User: What surface of the target does this nanobody cover? The target is a bacterial DUF721 domain-containing protein.

Target sequence: MGIRFFKPEKGPEKIGDILSKLFVAKGWGRKQERLKLEKSWAEAAGEEYAEHTRVLVLKKGVLEVSVDSSALLQELTQYQKRPILTRLRKLLPASVLTDLRFKYGKAK

Starting nanobody (VHH): EVQLVESGGGLVQAGGSLGLSCSASGLILSQTITGWYRQAPGKQREFVARIFRAGYIEYADTVKGRFTISRDNAKNTVYLQMNSLKPEDTAVYYCSSRGTNQPRYWGQGTLVTVSS

The predicted pose of the binder on its target:
């Protein structure tokens, strides 16, 4: 068989370099996305609530947040969910936020 | 126009008590997070106490057991009862309130001086 496929310009070193850059980029990207999410949460919720909350995960448009007080969890759910979500959508337009979910848990 | 007006500051001896009030106009305090902050000369402003919309209350560790925050919804007023006062409690005390979709408002402050 005389057909040679064009080899990548870079051999095993290029493949390892590509994978290394991908890992760094994914790690940096997730870190940057997490930091932006945490900052946006604090800005949208305000410092008083932020001190009692921790962002857990954003999955399928739902931001999950832990709240370290059952009284504050009830207050956030009853009074603050919609206003905070509205502010979050303005701060994170690319994230397509649809809902907030609060659960009792550690804030730190 | 929103106004927060503190009153009740003054000179008191160590071990004494003092009550502060914060009256609001243009803002319904029962629909806000309202609290007290203080600033001593040469120091940063620090949190003292706050009451959340549904009545959850939070204190700085340095005042727990000595200070009591309360809210009278009918008078649209928040109070800070300060007992067992110490010289290190000497500061200008500020009322601050923040409602949903509202900026944070500050009063002009009331001076509390605790002498030895």
């Amino acid at each position: 068989m005389g057909i040679r496929f064009f080899k990548p310009e870079k051999g095993p070193e290029k493949i390892g370099d590509i994978l290394s850059k991908l890992f760094v980029a994914k790690g940096w990207g997730r870190k940057q996305e997490r930091l932006k999410l945490e900052k946006s949460w604090a800005e949208a919720a305000g410092e008083e609530y932020a001190e009692h909350t921790r962002v857990l995960v954003l999955k399928k448009g739902v931001l999950e947040v832990s709240v370290d007080s059952s009284a504050l969890l009830q207050e956030l759910t009853q009074y603050q969910k919609r206003p905070i979500l509205t502010r979050l959508r303005k701060l994170l337009p690319a994230s397509v936020l649809t809902d907030l979910r609060f659960k009792y848990g550690k804030a730190k | 126009e929103v106004q927060l007006v503190e009153s009740g500051g003054g000179l008191v001896q160590a071990g004494g008590s003092l009550g502060l009030s914060c009256s609001a106009s243009g803002l319904i305090l029962s629909q806000t997070i309202t609290g007290w902050y203080r600033q001593a000369p040469g120091k940063q402003r620090e949190f003292v106490a706050r009451i959340f919309r549904a009545g959850y209350i939070e204190y700085a560790d340095t005042v727990k057991g000595r200070f009591t925050i309360s809210r009278d919804n009918a008078k649209n007023t928040v109070y800070l009862q300060m007992n067992s006062l110490k010289p290190e409690d000497t500061a200008v005390y500020y009322c601050s309130s923040r409602g949903t979709n509202q900026p944070r408002y500050w009063g002009q402050g009331t001076l509390v001086t605790v002498s030895s």

Advisor: It covers a mostly helical surface. One stretch of the target presents acidic Glu47, Glu48 and Glu51 alongside Tyr49 and His52, and another runs from Ser69 past Leu72 and Glu75 to Arg87. Numbering is sequential along each chain, with no antibody scheme. All structures and outcomes here are computed rather than measured, with each substitution's effect inferred from how the modelled interface is rated.

User: Binder Arg50, in CDR2, rests against target Glu48 and forms a salt bridge with Glu51. What does p.Arg50Gln do?

Advisor: The mutant is predicted to bind far more weakly than the starting design, which remains the current lead. It cannot be placed reliably on the target, so its contacts are unknown. Neutral glutamine probably cannot replace arginine's reach and charge at this acidic patch.

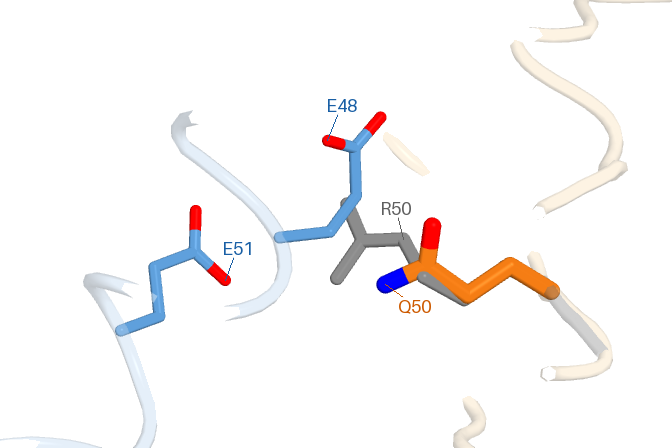
The p.Arg50Gln mutant is overlaid on the earlier pose, with the old side chain gray, the new one orange, and target Glu48 and Glu51 blue. The close-ups each come from a single predicted structure, whose polar contacts are dashed; the text follows the consensus of the predictions, so the two can differ.

User: And p.Tyr56Leu? That CDR2 tyrosine lies against target Ser69, Ala71 and Leu72.

Advisor: This substitution is predicted to weaken binding greatly, and no trustworthy arrangement of the complex emerges. Leucine is hydrophobic, but it may be unable to cover the surface that a broad ring spans.

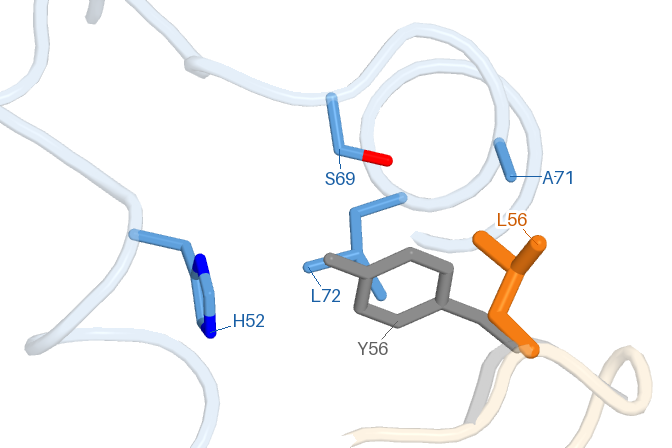
The p.Tyr56Leu mutant is overlaid on the earlier pose beside target His52, Ser69, Ala71 and Leu72.

User: Binder Arg53, in CDR2, touches target Tyr79 and makes a backbone hydrogen bond to Glu75. How does p.Arg53Ile fare?

Advisor: It is predicted to bind more tightly and becomes the current lead. Isoleucine keeps the backbone bond and leans on target Glu75 instead of Tyr79, while binder Phe52 loses contact with Glu75. A compact side chain may sit more comfortably here, though these contacts only partly explain the gain.

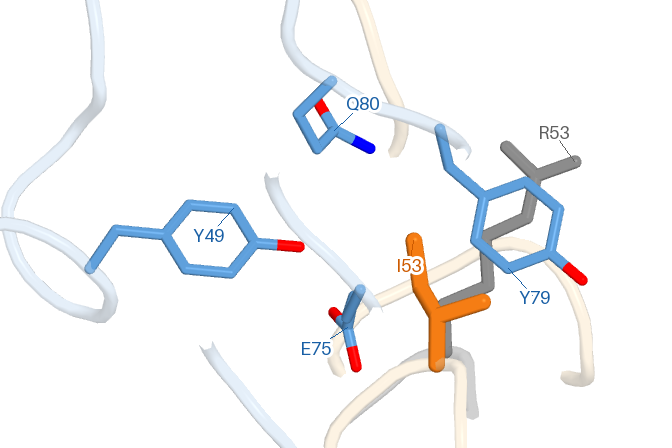
The p.Arg53Ile substitution appears with target Tyr49, Glu75, Tyr79 and Gln80.

User: What about p.Gln31Gly, at a CDR1 position with no consistent target contact?

Advisor: Predicted binding is essentially unchanged, so the current lead keeps glutamine. Glycine makes no lasting contact either, which suggests that this side chain contributes little.

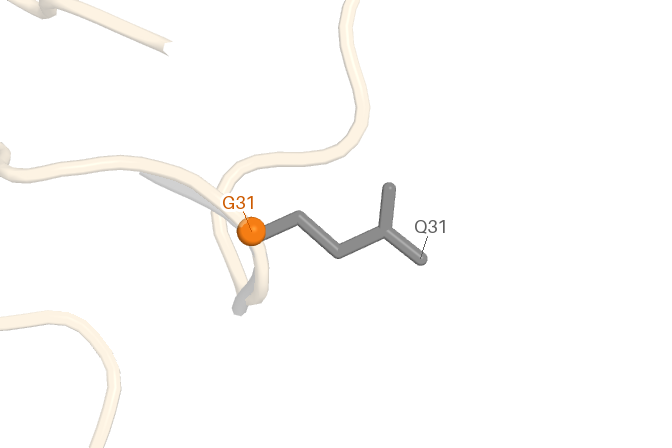
The p.Gln31Gly substitution is shown with no target residue near enough to draw.

User: In CDR3, binder Asn101 hydrogen-bonds to target Arg87. What happens with p.Asn101Ser?

Advisor: The mutant is predicted to bind about as well as the current lead and is not kept. Serine only grazes target Pro83 and Arg87. Binder Thr100 gains packing against target Gln80, while binder Ala54 loses its packing against target Glu75. The hydrogen bond seems dispensable.

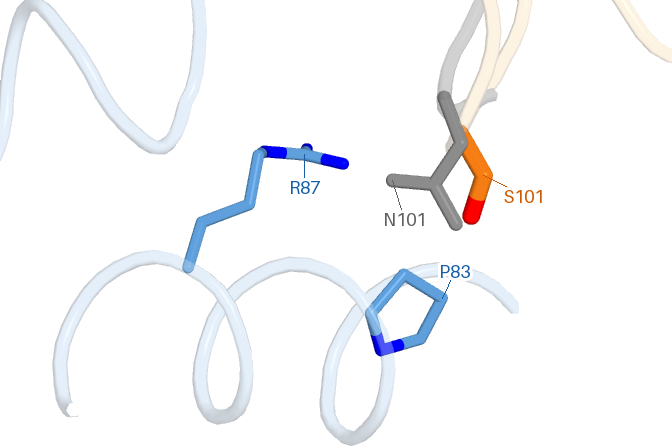
The p.Asn101Ser substitution sits beside target Pro83 and Arg87.

User: Binder Arg98, also in CDR3, forms a salt bridge with target Glu48. What follows from p.Arg98Tyr?

Advisor: It is predicted to weaken binding sharply. Tyrosine makes only glancing contact with target Ala45, Gly46, Glu48 and Arg87. The likely cost is a lost charge pair with little packing in return.

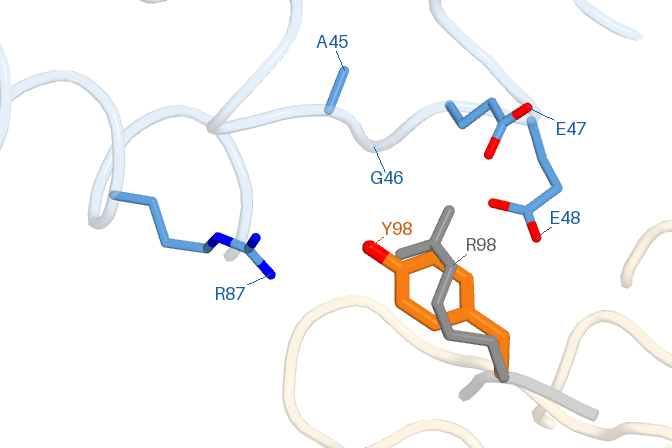
The p.Arg98Tyr substitution is drawn with target Ala45, Gly46, Glu47, Glu48 and Arg87.

User: Binder Ile33, in CDR1, nestles against target Glu48 and Tyr49. How does p.Ile33Val compare?

Advisor: This mutant is predicted to bind more weakly. Valine reaches both residues, and binder Thr100 adds packing against target Gln80. With one carbon fewer, valine probably fills the space less snugly.

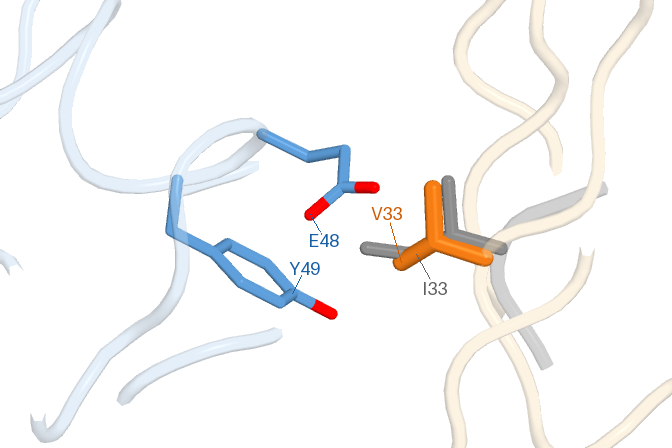
The p.Ile33Val substitution faces target Glu48 and Tyr49.

User: And p.Ile33Thr, replacing the same isoleucine against target Glu48 and Tyr49?

Advisor: Binding is predicted to weaken greatly. Threonine retains contact with target Glu48 but loses Tyr49. It is about valine's size, so its larger penalty suggests that a polar hydroxyl suits this spot poorly.

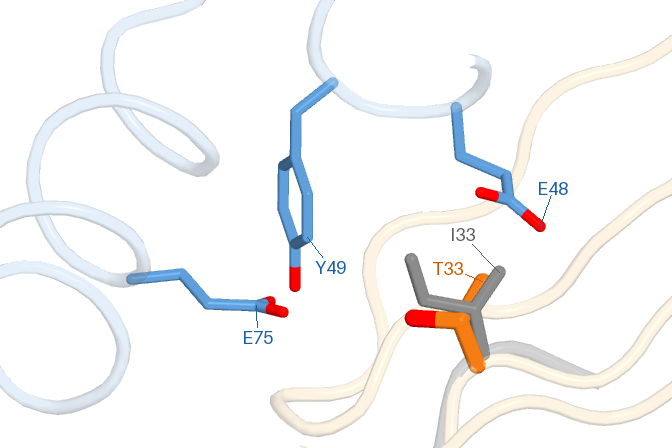
The p.Ile33Thr substitution appears with target Glu48, Tyr49 and Glu75.

User: Returning to binder Asn101 and its hydrogen bond to target Arg87, what does p.Asn101Val do?

Advisor: It leaves predicted binding much the same, and asparagine stays. Valine just brushes target Pro83, and binder Thr100 picks up target Ile84. As with serine, giving up the hydrogen bond appears to cost little.

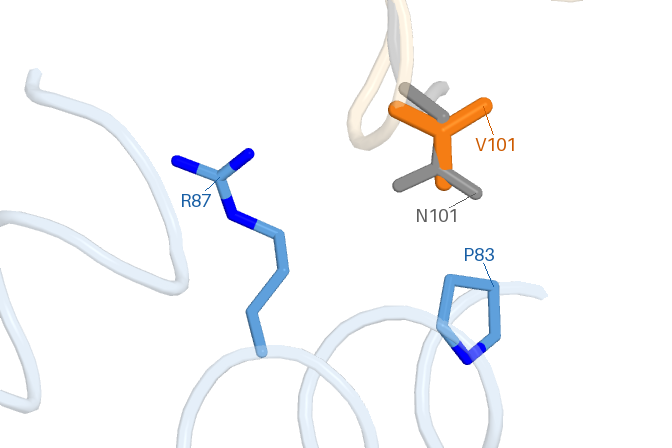
The p.Asn101Val substitution lies near target Pro83 and Arg87.

User: What of p.Arg50Gly, where the arginine touches target Glu48 and pairs with Glu51?

Advisor: The mutant is predicted to bind more weakly than the current lead. Glycine has no persistent contact with the target, again pointing to the value of arginine's charge and packing. The contacts do not explain why the penalty is milder than glutamine's, which arises in a different background.

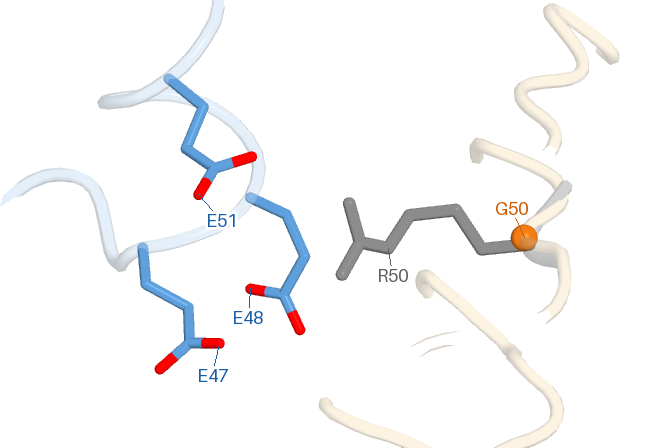
The p.Arg50Gly substitution is shown with target Glu47, Glu48 and Glu51.

User: Binder Ile53 meets target Glu75 through packing and a backbone hydrogen bond. What happens with p.Ile53Lys?

Advisor: Predicted binding holds level, and the current lead keeps isoleucine. The nanobody shifts, however. Lysine retains the backbone bond, lies along target Glu48 and Tyr49, and forms a salt bridge with Glu48. Binder Arg50 loses target Glu48 and Glu51, binder Phe52 trades target Glu48 for Ala71 and Glu75, and binder Ala54 reaches target Tyr79. These gains and losses may cancel. Since lysine is tolerated, removing positive charge is unlikely to explain isoleucine's advantage over arginine.

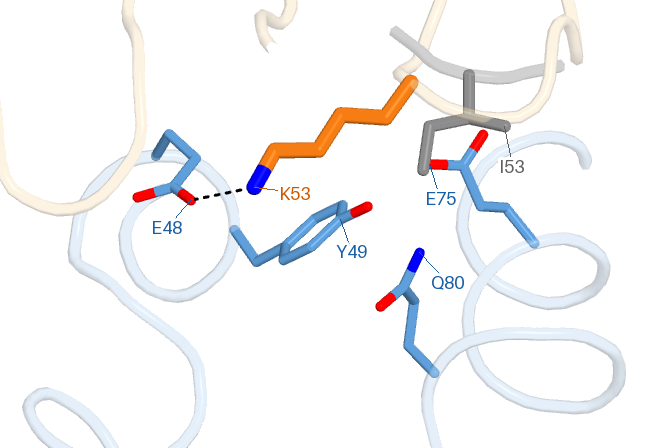
The p.Ile53Lys substitution is drawn with target Glu48, Tyr49, Glu75 and Gln80.

User: How about p.Arg98Met, at the arginine paired with target Glu48?

Advisor: This mutant is predicted to bind much more weakly, and its placement is too uncertain to read contacts from. Methionine is long and flexible but neutral, so length alone seems insufficient here.

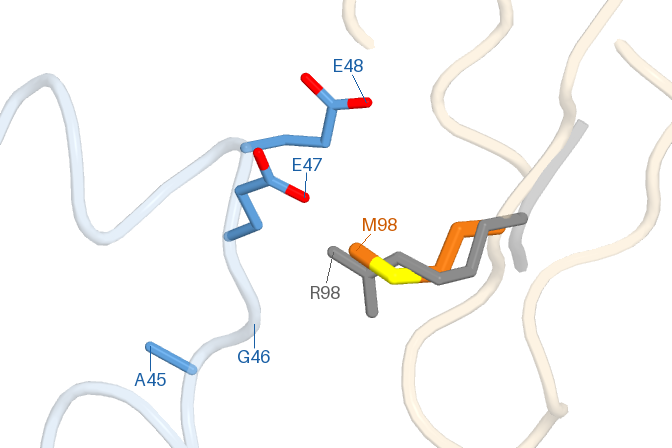
The p.Arg98Met substitution appears with target Ala45, Gly46, Glu47 and Glu48.

User: What does p.Ile33Phe do where isoleucine meets target Glu48 and Tyr49?

Advisor: It is predicted to weaken binding severely. The ring touches both residues and binder Ala54 gains target Tyr79, but binder Thr100 loses its hydrogen bond to target Gln80 and its contact with Pro83. The extra bulk may push CDR3 out of position. Together with valine and threonine, this suggests a space closely matched to isoleucine.

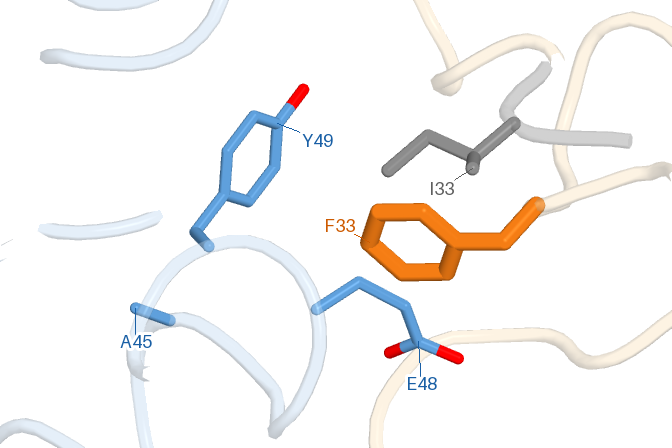
The p.Ile33Phe substitution sits by target Ala45, Glu48 and Tyr49.

User: Binder Glu58, in CDR2, touches and hydrogen-bonds to target His52, close to the like charge of Glu51. What about p.Glu58Asp?

Advisor: The substitution is predicted to strengthen binding and joins p.Arg53Ile in the current lead. Aspartate has the same contacts and is still near target Glu51, so they offer no clear explanation. Perhaps the shorter side chain gives up less freedom on meeting the histidine.

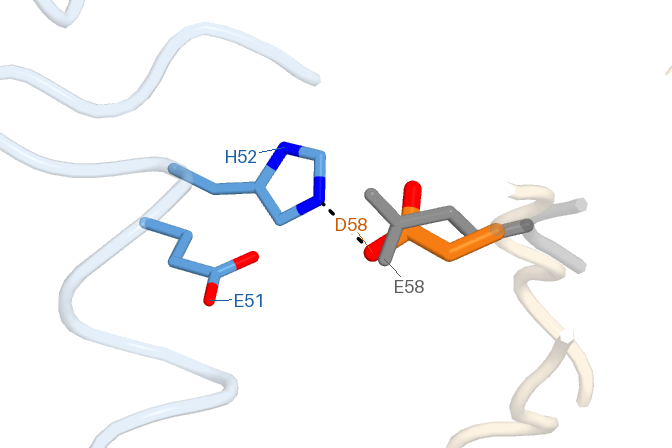
The p.Glu58Asp substitution faces target Glu51 and His52.

User: Binder Phe52, in CDR2, now contacts target Glu48, Tyr49, His52 and Leu72. How does p.Phe52Leu fare?

Advisor: It is predicted to bind far more weakly. The nanobody repositions, leaving leucine against target Ala71, Leu72 and Glu75. Binder Arg50 abandons target Glu48 and Glu51 for His52, binder Tyr56 loses that histidine, and binder Ala54 gains target Tyr79. The aromatic ring probably anchors the pose by bridging both stretches of the site.

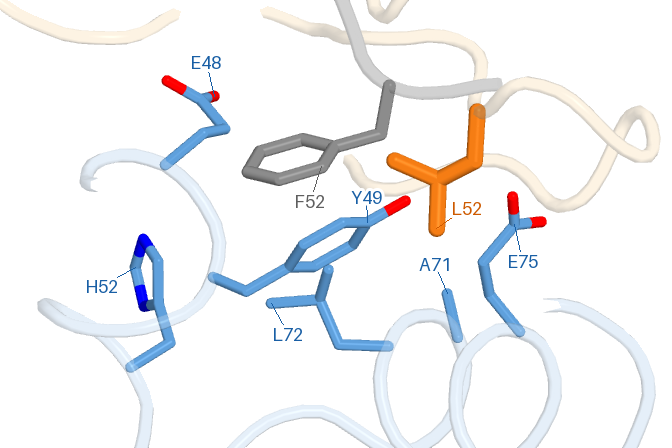
The p.Phe52Leu substitution is shown among target Glu48, Tyr49, His52, Ala71, Leu72 and Glu75.

User: And p.Ala54Val? That CDR2 alanine touches target Glu75 and makes a backbone hydrogen bond to it.

Advisor: The mutant is predicted to bind more tightly and takes over as the current lead. Valine preserves both interactions and also reaches target Ala71. Its two extra methyl groups likely add hydrophobic packing without disturbing the backbone.

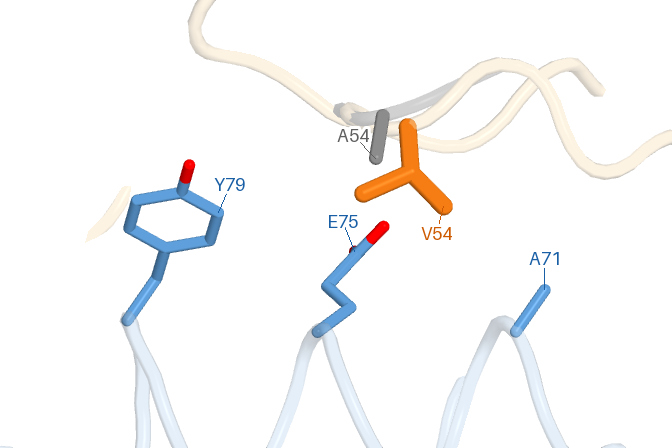
The p.Ala54Val substitution appears with target Ala71, Glu75 and Tyr79.

User: Binder Arg98 now hydrogen-bonds to the backbone of target Ala45 as well as pairing with Glu48. What does p.Arg98Phe do?

Advisor: Binding is predicted to weaken. Phenylalanine settles against target Ala45, Gly46 and Glu48 but makes neither polar interaction. Binder Thr100 moves from target Pro83 to Ile84, binder Asn101 exchanges target Arg87 for Pro83, and binder Arg104 loses its salt bridge to target Glu47. Packing may soften the loss relative to tyrosine and methionine, but all three point to a need for arginine's charge.

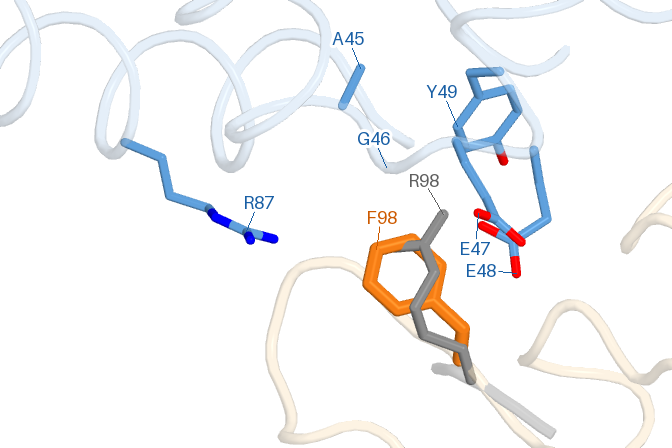
The p.Arg98Phe substitution is drawn with target Ala45, Gly46, Glu47, Glu48, Tyr49 and Arg87.

User: Binder Asn101 still hydrogen-bonds to target Arg87. How does p.Asn101Ser behave in this background?

Advisor: No appreciable change in binding is predicted, so the current lead stands. Serine skims target Pro83 and Arg87. Binder Phe52 gains target Glu75 and binder Ile53 gains target Tyr79, while binder Arg98 comes near the like charge of target Arg87. The position again looks tolerant.

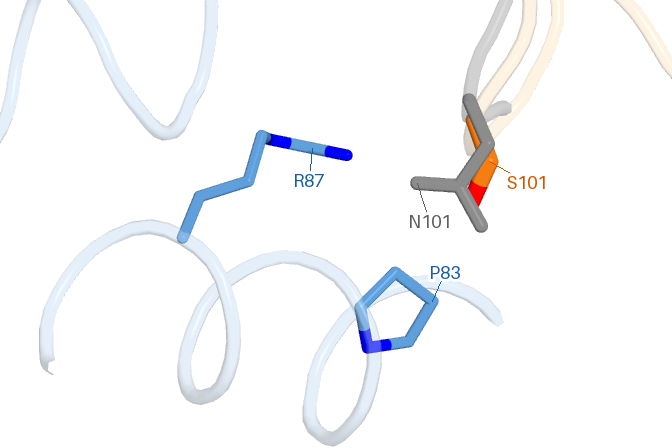
The p.Asn101Ser substitution is shown near target Pro83 and Arg87.

User: Which design is best overall?

Advisor: The best is p.Arg53Ile/p.Ala54Val/p.Glu58Asp, with all three substitutions in CDR2. It is predicted to bind far more tightly than the starting nanobody, and its interface is modelled with confidence.

Final sequence: EVQLVESGGGLVQAGGSLGLSCSASGLILSQTITGWYRQAPGKQREFVARIFIVGYIDYADTVKGRFTISRDNAKNTVYLQMNSLKPEDTAVYYCSSRGTNQPRYWGQGTLVTVSS

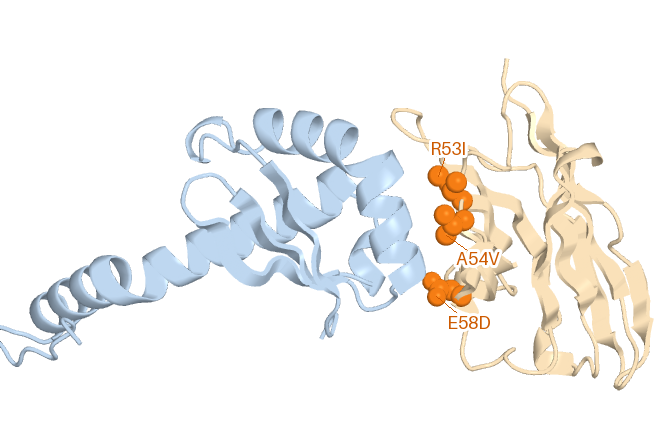
The whole final complex shows the target in pale blue and the binder in pale orange, with the side chains of p.Arg53Ile/p.Ala54Val/p.Glu58Asp as orange spheres.

User: What does this target want from a binder?

Advisor: The predictions favor positive charge around a closely fitted hydrophobic center. Binder Arg50 and Arg98 pair with target Glu51 and Glu48, respectively. The center works best with isoleucine at binder position 33 and aromatic rings at 52 and 56. Branched Ile53 and Val54 in the binder suit the surface around target Glu75 while keeping their backbone hydrogen bonds, and the binder's short Asp58 is preferred to glutamate beside target His52.

Binder Arg104, Thr100 and framework Tyr37 also make polar contacts in the final model, but no mutant tests them. Binder positions 31 and 101 tolerate the substitutions tried. The predictions argue against neutralizing binder Arg50 or Arg98, replacing either central ring with leucine, or making position 33 smaller, more polar or bulkier.